Interviewer: This site mixes oily side chains with amides and charges, so a binder has to cover nonpolar surface without stranding polar groups. The target is LolA, the outer membrane lipoprotein carrier protein of Methylomonas.

Its sequence is: MLMLLVPPAWADDVLDQVRAMLQPQPIAVGHFRQTKQLAFLQQPLVSEGEFVYAQSGGVIWNTVSPVASTVLIGGDRMISEQGEQALPPSFGQLIPALLGGDFARLRADFEIQGSVQARSWRLQFLPKDPLLAKIVAELVLSGDSDLRGFDILESGGNRSSTVFEHISHPAQLTPAQAAEFERLSP

The starting 89-residue minibinder is: MDDFDKMLANIFRLIYLMTFDEVIESKYKKYGNPDLIEVFERGKRLEAKGNIKLVLDVAEALADVENPEELKSILSQILDQIDKIEAAQ

Co-folded model of the target and the binder:
């Protein structure tokens, strides 16, 4: 019996289907594992850590292995061990929006295609703008009720693949997490 | 630096957590390998010619180095890449 292939839905339809499957929550806490392959290196760069997303605050990105580091991202800035850096307003919202499930904001810069299965989804983002295409060849997000995968193919051949796992949605931040997010407040 | 270039730099900073200058200084203090000085000097010249992505990739390659043998291997690959880019310009 030949199974019919279901073509990718139009961007609006597929985003609505993904949004219906996502269960966006004000807080997400979990683990990440990231593999980066630089085009000129033989060996991959593997890192692991924890993340905290808060709709009200942004993202804490806490790398544990191989070298410990913490990055706070939110609003128009990023804070790291090297100091504070300003971010363009639209860009500083990108990572928190992705972790919060707001993929529609990428429509301005990307053509979106995707598919939805019974319990999973995949969205492919291809740059609309030729200048952006000189940097990013493809962005792929995937998941279930949560974002589970975040893959970037850079136009120069570098790749990164991030897997999110052990995701939970506590009702409140811990005091330590809240204190970290206070550092992002003006 | 125009708005497009600022956007590129910020995208790359989200991918790469440390700057080229900071990583080179840190690894030179720790390991003393003279190839780090060569990578720095040649990298800064290439950066000035518009090769911003190269120095960010180099910083990422070096940031997680944990021992002298790993450093030597990664520096060899970085110098090979620098050679290729210089030959193409």
């Amino acid at each position: 019996m030949l199974m019919l292939l279901v073509p990718p839905a139009w961007a609006d339809d597929v985003l609505d289907q993904v949004r219906a499957m996502l269960q966006p929550q004000p807080i997400a806490v979990g683990h990440f594992r990231q593999t980066k392959q630089l085009a000129f290196l033989q060996q991959p760069l593997v890192s692991e850590g924890e993340f905290v997303y808060a709709q009200s605050g942004g993202v804490i990105w806490n790398t544990v292995s191989p070298v410990a580091s913490t990055v706070l991202i939110g609003g128009d800035r990023m804070i790291s061990e090297q100091g504070e850096q300003a971010l363009p307003p639209s860009f500083g919202q990108l990572i928190p929006a992705l972790l919060g499930g707001d993929f529609a904001r990428l429509r301005a810069d990307f053509e979106i295609q995707g598919s939805v299965q019974a319990r999973s989804w995949r969205l492919q983002f291809l740059p609309k703008d030729p200048l952006l295409a000189k940097i990013v060849a493809e962005l792929v997000l995937s998941g279930d009720s949560d974002l589970r995968g975040f893959d970037i193919l850079e136009s120069g051949g570098n790749r990164s693949s991030t897997v999110f796992e052990h995701i939970s949605h506590p009702a409140q931040l811990t005091p330590a997490q809240a204190a970290e997010f206070e550092r992002l407040s003006p | 630096m125009d708005d497009f270039d600022k956007m590129l730099a910020n995208i790359f900073r989200l991918i790469y957590l440390m700057t080229f200058d900071e990583v080179i200084e840190s690894k030179y203090k720790k390991y003393g390998n003279p190839d780090l000085i060569e990578v720095f000097e040649r990298g800064k010249r290439l950066e000035a010619k518009g090769n911003i992505k190269l120095v960010l990739d180099v910083a990422e390659a070096l940031a997680d180095v944990e021992n002298p043998e790993e450093l030597k291997s990664i520096l060899s690959q970085i110098l090979d890449q620098i050679d290729k880019i210089e030959a193409a310009q």

Designer: Every structure and binding effect here comes from computation, not measurement.

Interviewer: Does N10M with E22R gain affinity?

Designer: No, predicted affinity is about unchanged. In binder helix 1, Asn10 lies against target Pro88 and Phe91, while methionine keeps only Pro88. Binder Arg13 also stops packing against target Gln85. Position 22, in helix 2, grazes target Gln82 either way. The start remains our template, the design each mutant is built on.

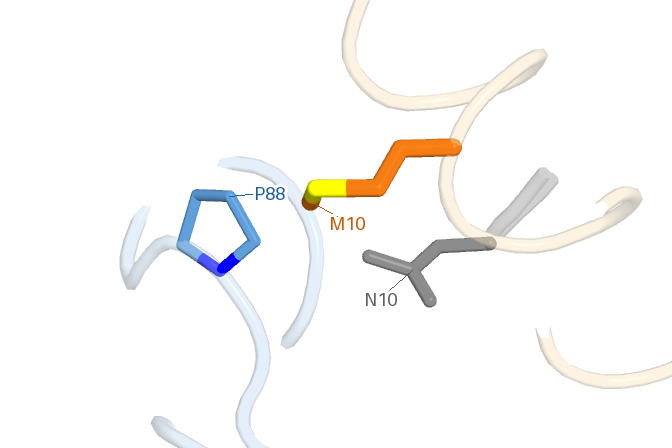
N10M near target Pro88, with the old binder laid onto the new pose, the old side chain gray, the new one orange and target residues blue. These views use one predicted model apiece and draw its polar contacts as dashes; only those that persist from model to model count as bonds in the text.

Interviewer: Is the L54F mutant tighter or looser than the template?

Designer: Far tighter, by prediction. Leu54, in helix 4, has no steady target contact, whereas phenylalanine reaches target Phe40. The pose shifts, and binder Arg13, Leu14 and Leu17 lose some packing, so the aromatic pairing seems to outweigh those losses. This becomes the template.

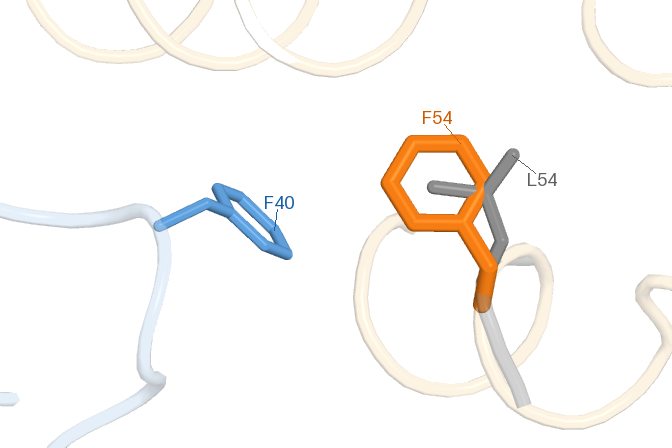
L54F with target Phe40.

Interviewer: True or false: Q77M and the template bind about equally.

Designer: False; it is predicted to bind far worse. In helix 5, Gln77 hydrogen-bonds to target Gln43 and the backbone of target Gln42. Methionine still rests on target Leu41 and Gln42 but cannot supply those bonds, which probably explains the loss.

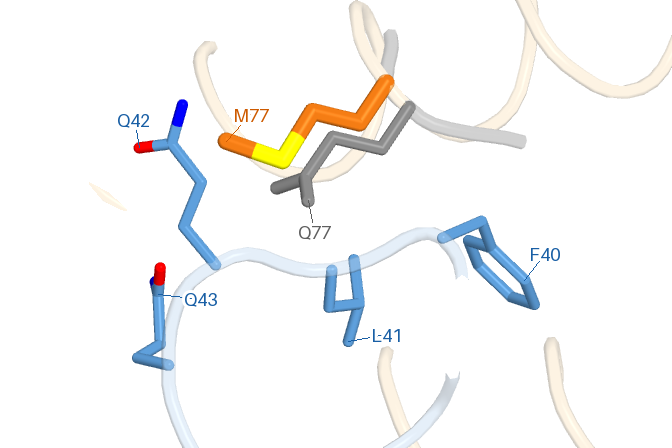
Q77M with target Phe40, Leu41, Gln42 and Gln43.

Interviewer: How does F54D alter the interaction?

Designer: The modelled interaction is greatly diminished. Aspartate gives up the ring's contact with target Phe40, the pose moves, and binder Asp57 loses Phe40 too. A short, charged group is presumably a poor partner for that aromatic surface.

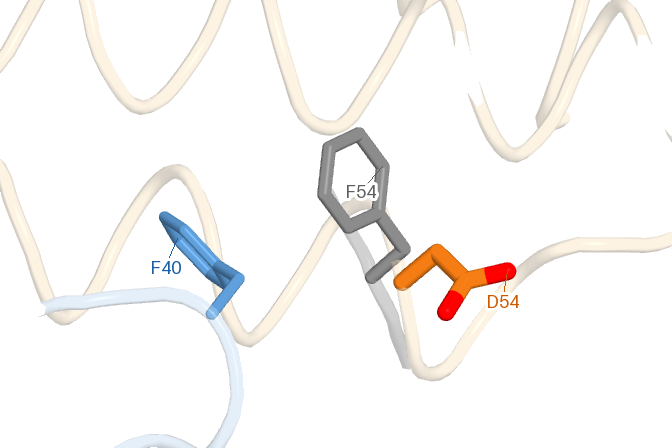
F54D with target Phe40.

Interviewer: What's the verdict on K53S with Q81V?

Designer: Unfavorable: much weaker predicted binding. In the template, Lys53 forms a salt bridge with target Glu154, and Gln81 lies against target Phe40. The mutant cannot be placed reliably, and neither replacement can be blamed alone.

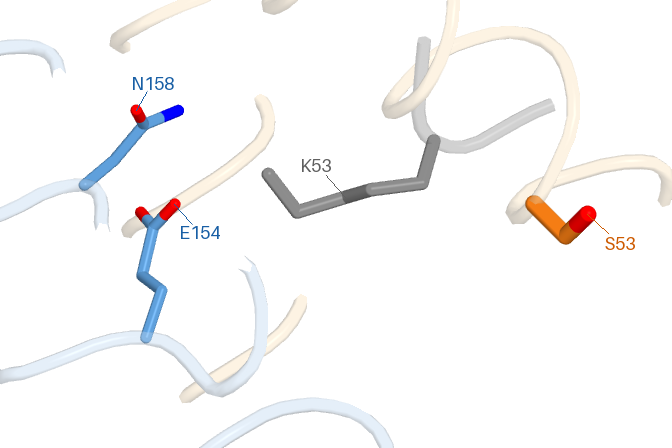
K53S with target Glu154 and Asn158.

Interviewer: How does V58A fare?

Designer: Worse, in the prediction. Both side chains only brush target Phe40 from helix 4, but with alanine, binder Asp57 loses its packing there. Valine may help hold its neighbor in position.

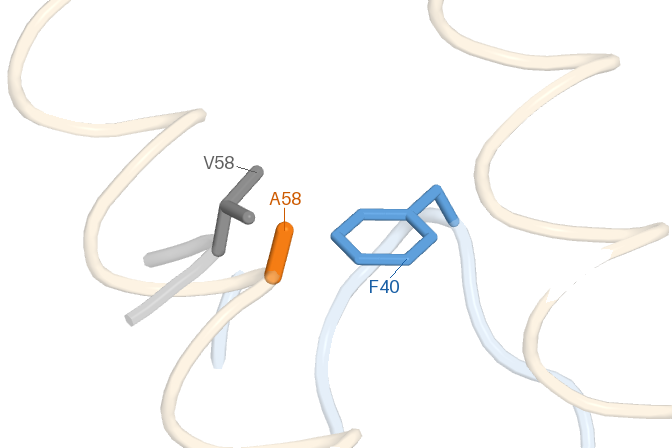
V58A with target Phe40.

Interviewer: Does D5E raise affinity?

Designer: No, it lowers computed affinity. The template's Asp5, in helix 1, forms a salt bridge with target Lys134, while glutamate finds no lasting partner. The charge is the same, so side-chain length probably matters.

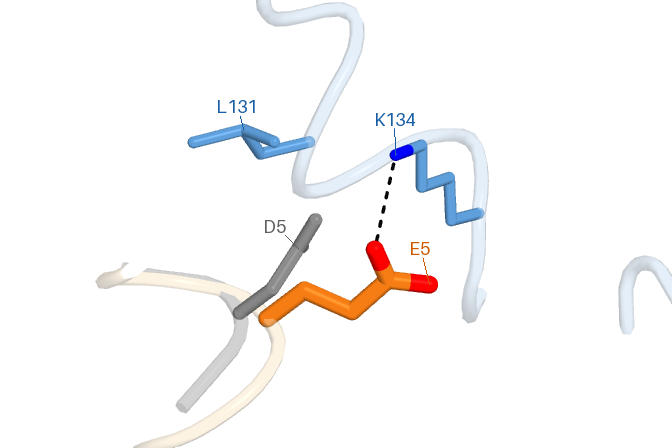
D5E with target Leu131 and Lys134.

Interviewer: Tighter or looser with T19L?

Designer: Much looser, as modelled. Thr19, in a binder loop, just skims target Gln82. Leucine holds no contact, and the pose shifts. So faint a contact hardly explains the drop; threonine may help shape the loop.

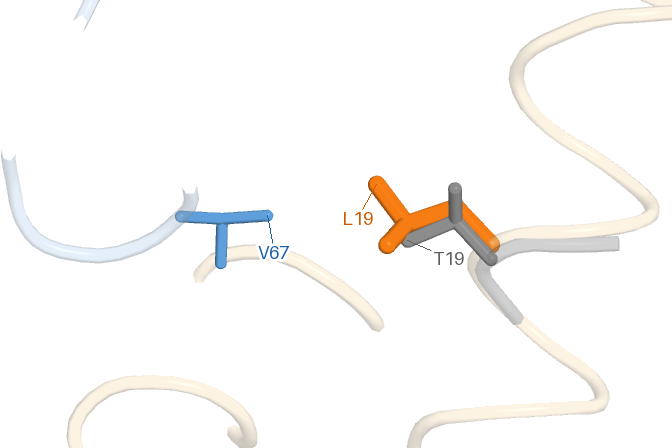
T19L near target Val67, with the old binder laid onto the new pose.

Interviewer: Suppose I claim A61L binds about as well as the template.

Designer: False; expect far worse binding. Ala61, in helix 4, sits at the edge of contact with target Leu38, Leu41 and Leu45. With leucine, no dependable pose emerges. Oily as the surroundings are, they may leave room for little more than a methyl group.

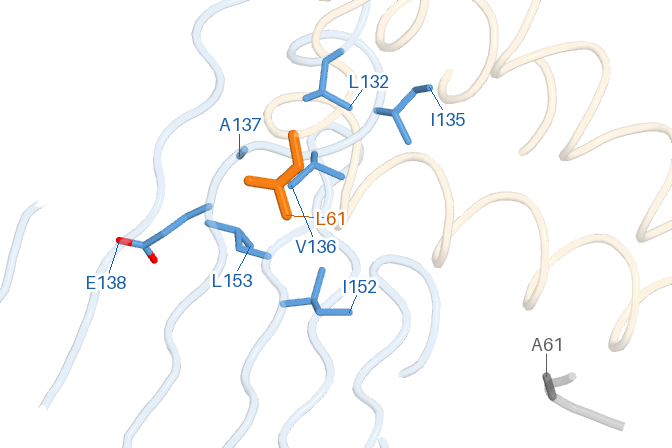
A61L laid onto the template's pose, with target residues including Leu132, Ile135 and Ile152.

Interviewer: What does D57S do to the interaction?

Designer: It sharply weakens it in the model. Serine keeps aspartate's packing against target Leu38 and Phe40 and its hydrogen bond to target Asn158. However, binder Lys53 loses its salt bridge to target Glu154, so Asp57 may help orient that lysine, one helical turn away.

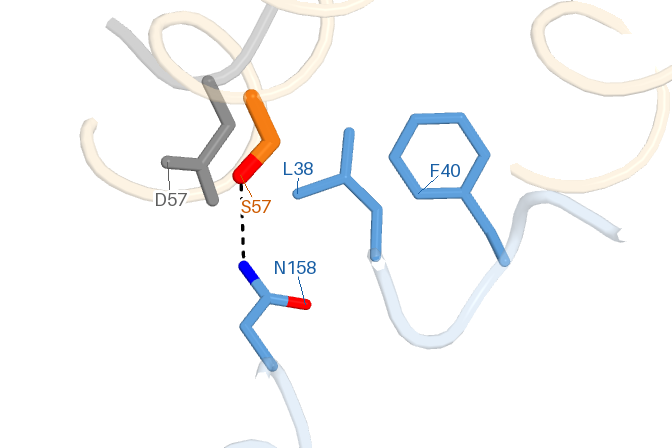
D57S with target Leu38, Phe40 and Asn158.

Interviewer: Your verdict on D5E with E22I?

Designer: Strongly unfavorable for predicted binding. Asp5 pairs with target Lys134 and Glu22 grazes target Gln82, but the mutant's placement is too uncertain to give new contacts. D5E hurts by itself, while E22I's share is not isolated.

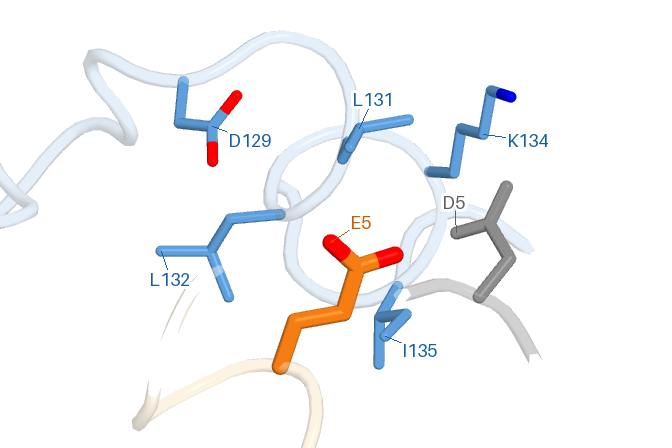
D5E laid onto the template's pose, with target residues including Leu131, Lys134 and Ile135.

Interviewer: Briefly, how does E22D fare?

Designer: About equally, by prediction. Aspartate grazes target Gln82 as glutamate does. The pose shifts, bringing binder Phe4, Phe12 and Leu17 against target Leu132, Glu154 and Val71 respectively, without net benefit. The template still carries only L54F.

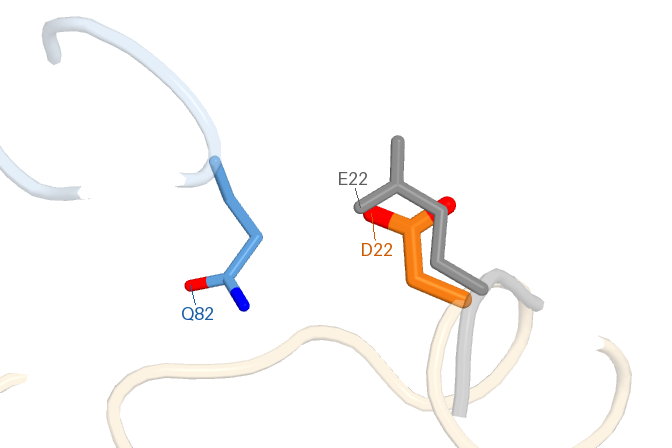
E22D with target Gln82.

Interviewer: Is L8W with A61W a gain in affinity?

Designer: No, computed affinity falls steeply. Leu8 normally rests on target Ile135, and Ala61 lies near the target's leucine cluster. The mutant has no trustworthy pose. Crowding at 61 would agree with A61L, but either tryptophan could contribute.

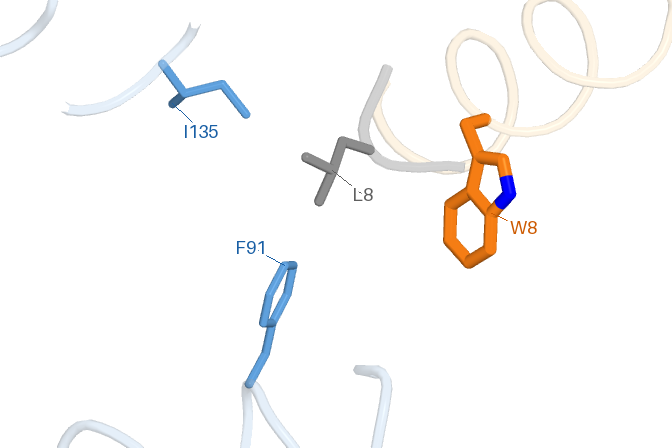
L8W laid onto the template's pose, with target Phe91 and Ile135.

Interviewer: Is L46R a tighter or a looser binder?

Designer: Far looser, the prediction says. Leu46, in helix 3, makes no sustained target contact, and the mutant cannot be positioned with confidence, so contacts offer no explanation. Arginine might disturb the binder's own fold.

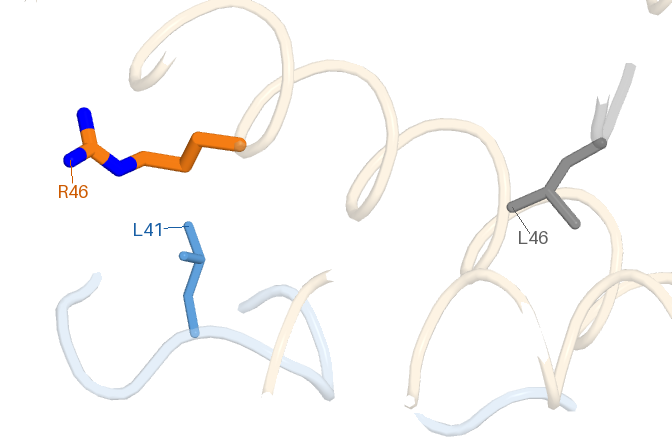
L46R laid onto the template's pose, with target Leu41.

Interviewer: True or false: D57E with A61Q roughly matches the template.

Designer: False; modelled binding is far worse. Asp57's bond to target Asn158 and Ala61's fit near target Leu38 may both depend on short side chains. Without a reliable pose or separate mutants, that remains an inference.

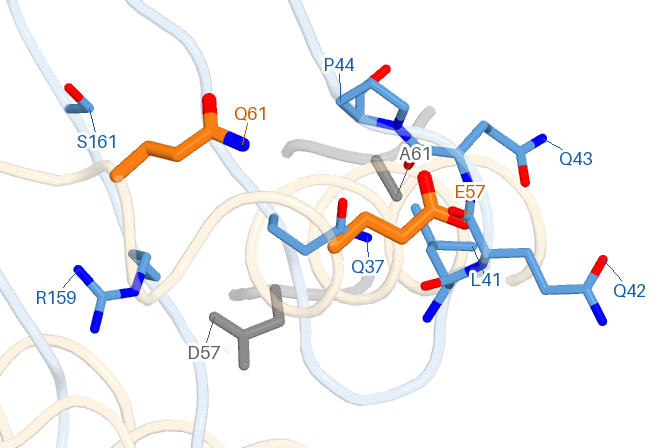
D57E and A61Q laid onto the template's pose, with target residues including Gln37, Leu41 and Arg159.

Interviewer: How do N33D and D64Y together alter the interaction?

Designer: They greatly enhance the predicted interaction. In helix 4, Asp64 meets only target Pro66, while tyrosine also spreads over target Leu45, Val46 and Ser47. Elsewhere, binder Asn10 gains a hydrogen bond to the backbone of target Glu84, and binder Ile11 and Leu14 gain packing, though binder Glu60 loses some. Loop position 33 has no steady target contact before or after. The broad ring covering a strand is the likelier cause, but it is not isolated. Both replacements join the template.

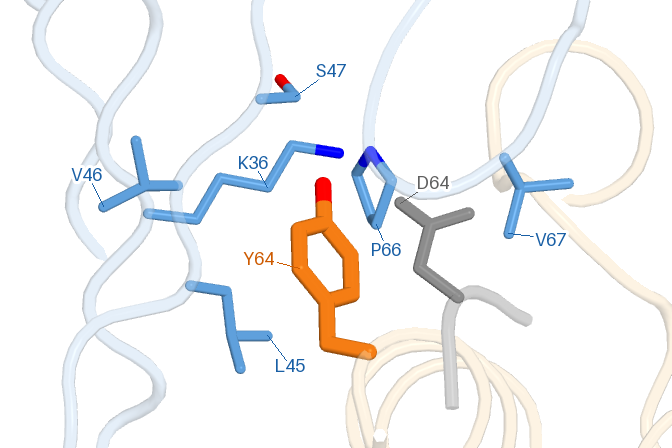
D64Y with target Lys36, Leu45, Val46, Ser47, Pro66 and Val67.

Interviewer: What's the verdict on T19Y?

Designer: Unfavorable, with far weaker binding expected. Tyrosine settles against target Gln82, which threonine only skims. But binder Asn10 loses its bond to target Glu84, and binder Leu8 and Leu17 come off target Phe91 and Pro66 respectively. As with leucine, extra bulk in this loop may unsettle other contacts.

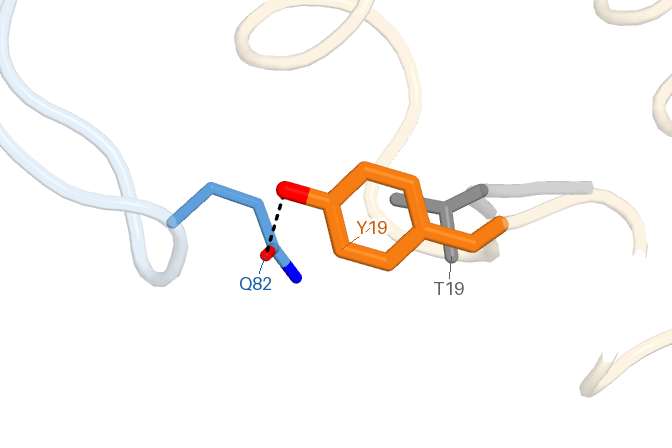
T19Y with target Gln82.

Interviewer: How does M7K with Q77L fare?

Designer: Far worse, as computed. Met7, in helix 1, lies against target Gln85, Pro88 and Phe91, whereas lysine merely brushes Gln85. Leu77 keeps only target Leu41, losing glutamine's hydrogen bonds, and binder Ser73 loses its bond to target Gln43. Binder Asp5 regains its bridge to target Lys134, absent in this template, without rescuing the mutant. The result echoes Q77M, though both replacements may contribute.

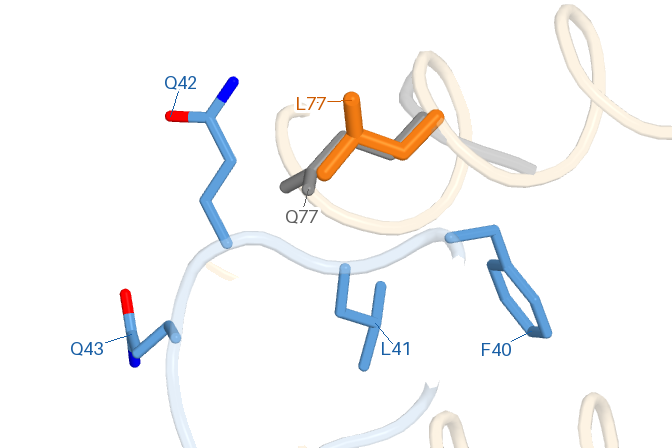
Q77L with target Phe40, Leu41, Gln42 and Gln43.

Interviewer: Which design ranks highest overall?

Designer: The one carrying N33D, L54F and D64Y, predicted to bind far better than the start, with a confidently modelled interface.

Its sequence is: MDDFDKMLANIFRLIYLMTFDEVIESKYKKYGDPDLIEVFERGKRLEAKGNIKFVLDVAEALAYVENPEELKSILSQILDQIDKIEAAQ

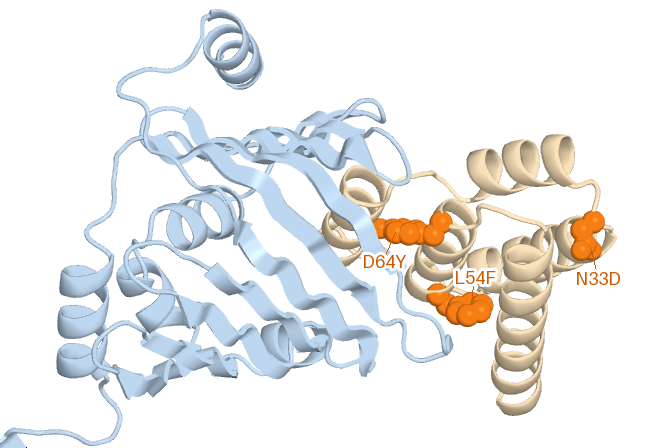
The whole final complex, with the target pale blue, the binder pale orange and side chains that differ from the start as orange spheres.

Interviewer: What does this target want from a binder?

Designer: The predictions favor aromatic rings on helix 4: Phe54 against target Phe40, and Tyr64, seen only alongside Asp33, across target Leu45 to Ser47 and Pro66. On helix 1, the nonpolar Phe4, Met7, Leu8 and Ile11 gather around target Phe91.

They also favor specific polar partners: Gln77 bonding to target Gln42 and Gln43, Asp57 to target Asn158, and probably Lys53 to target Glu154. Aspartate is preferred to glutamate at binder position 5, and Thr19, Leu46, Val58 and Ala61 are best kept, while position 22 tolerates some change. They disfavor bulk at 19 or 61, aspartate at 54, arginine at 46, and nonpolar side chains that forfeit the hydrogen bonds at 77.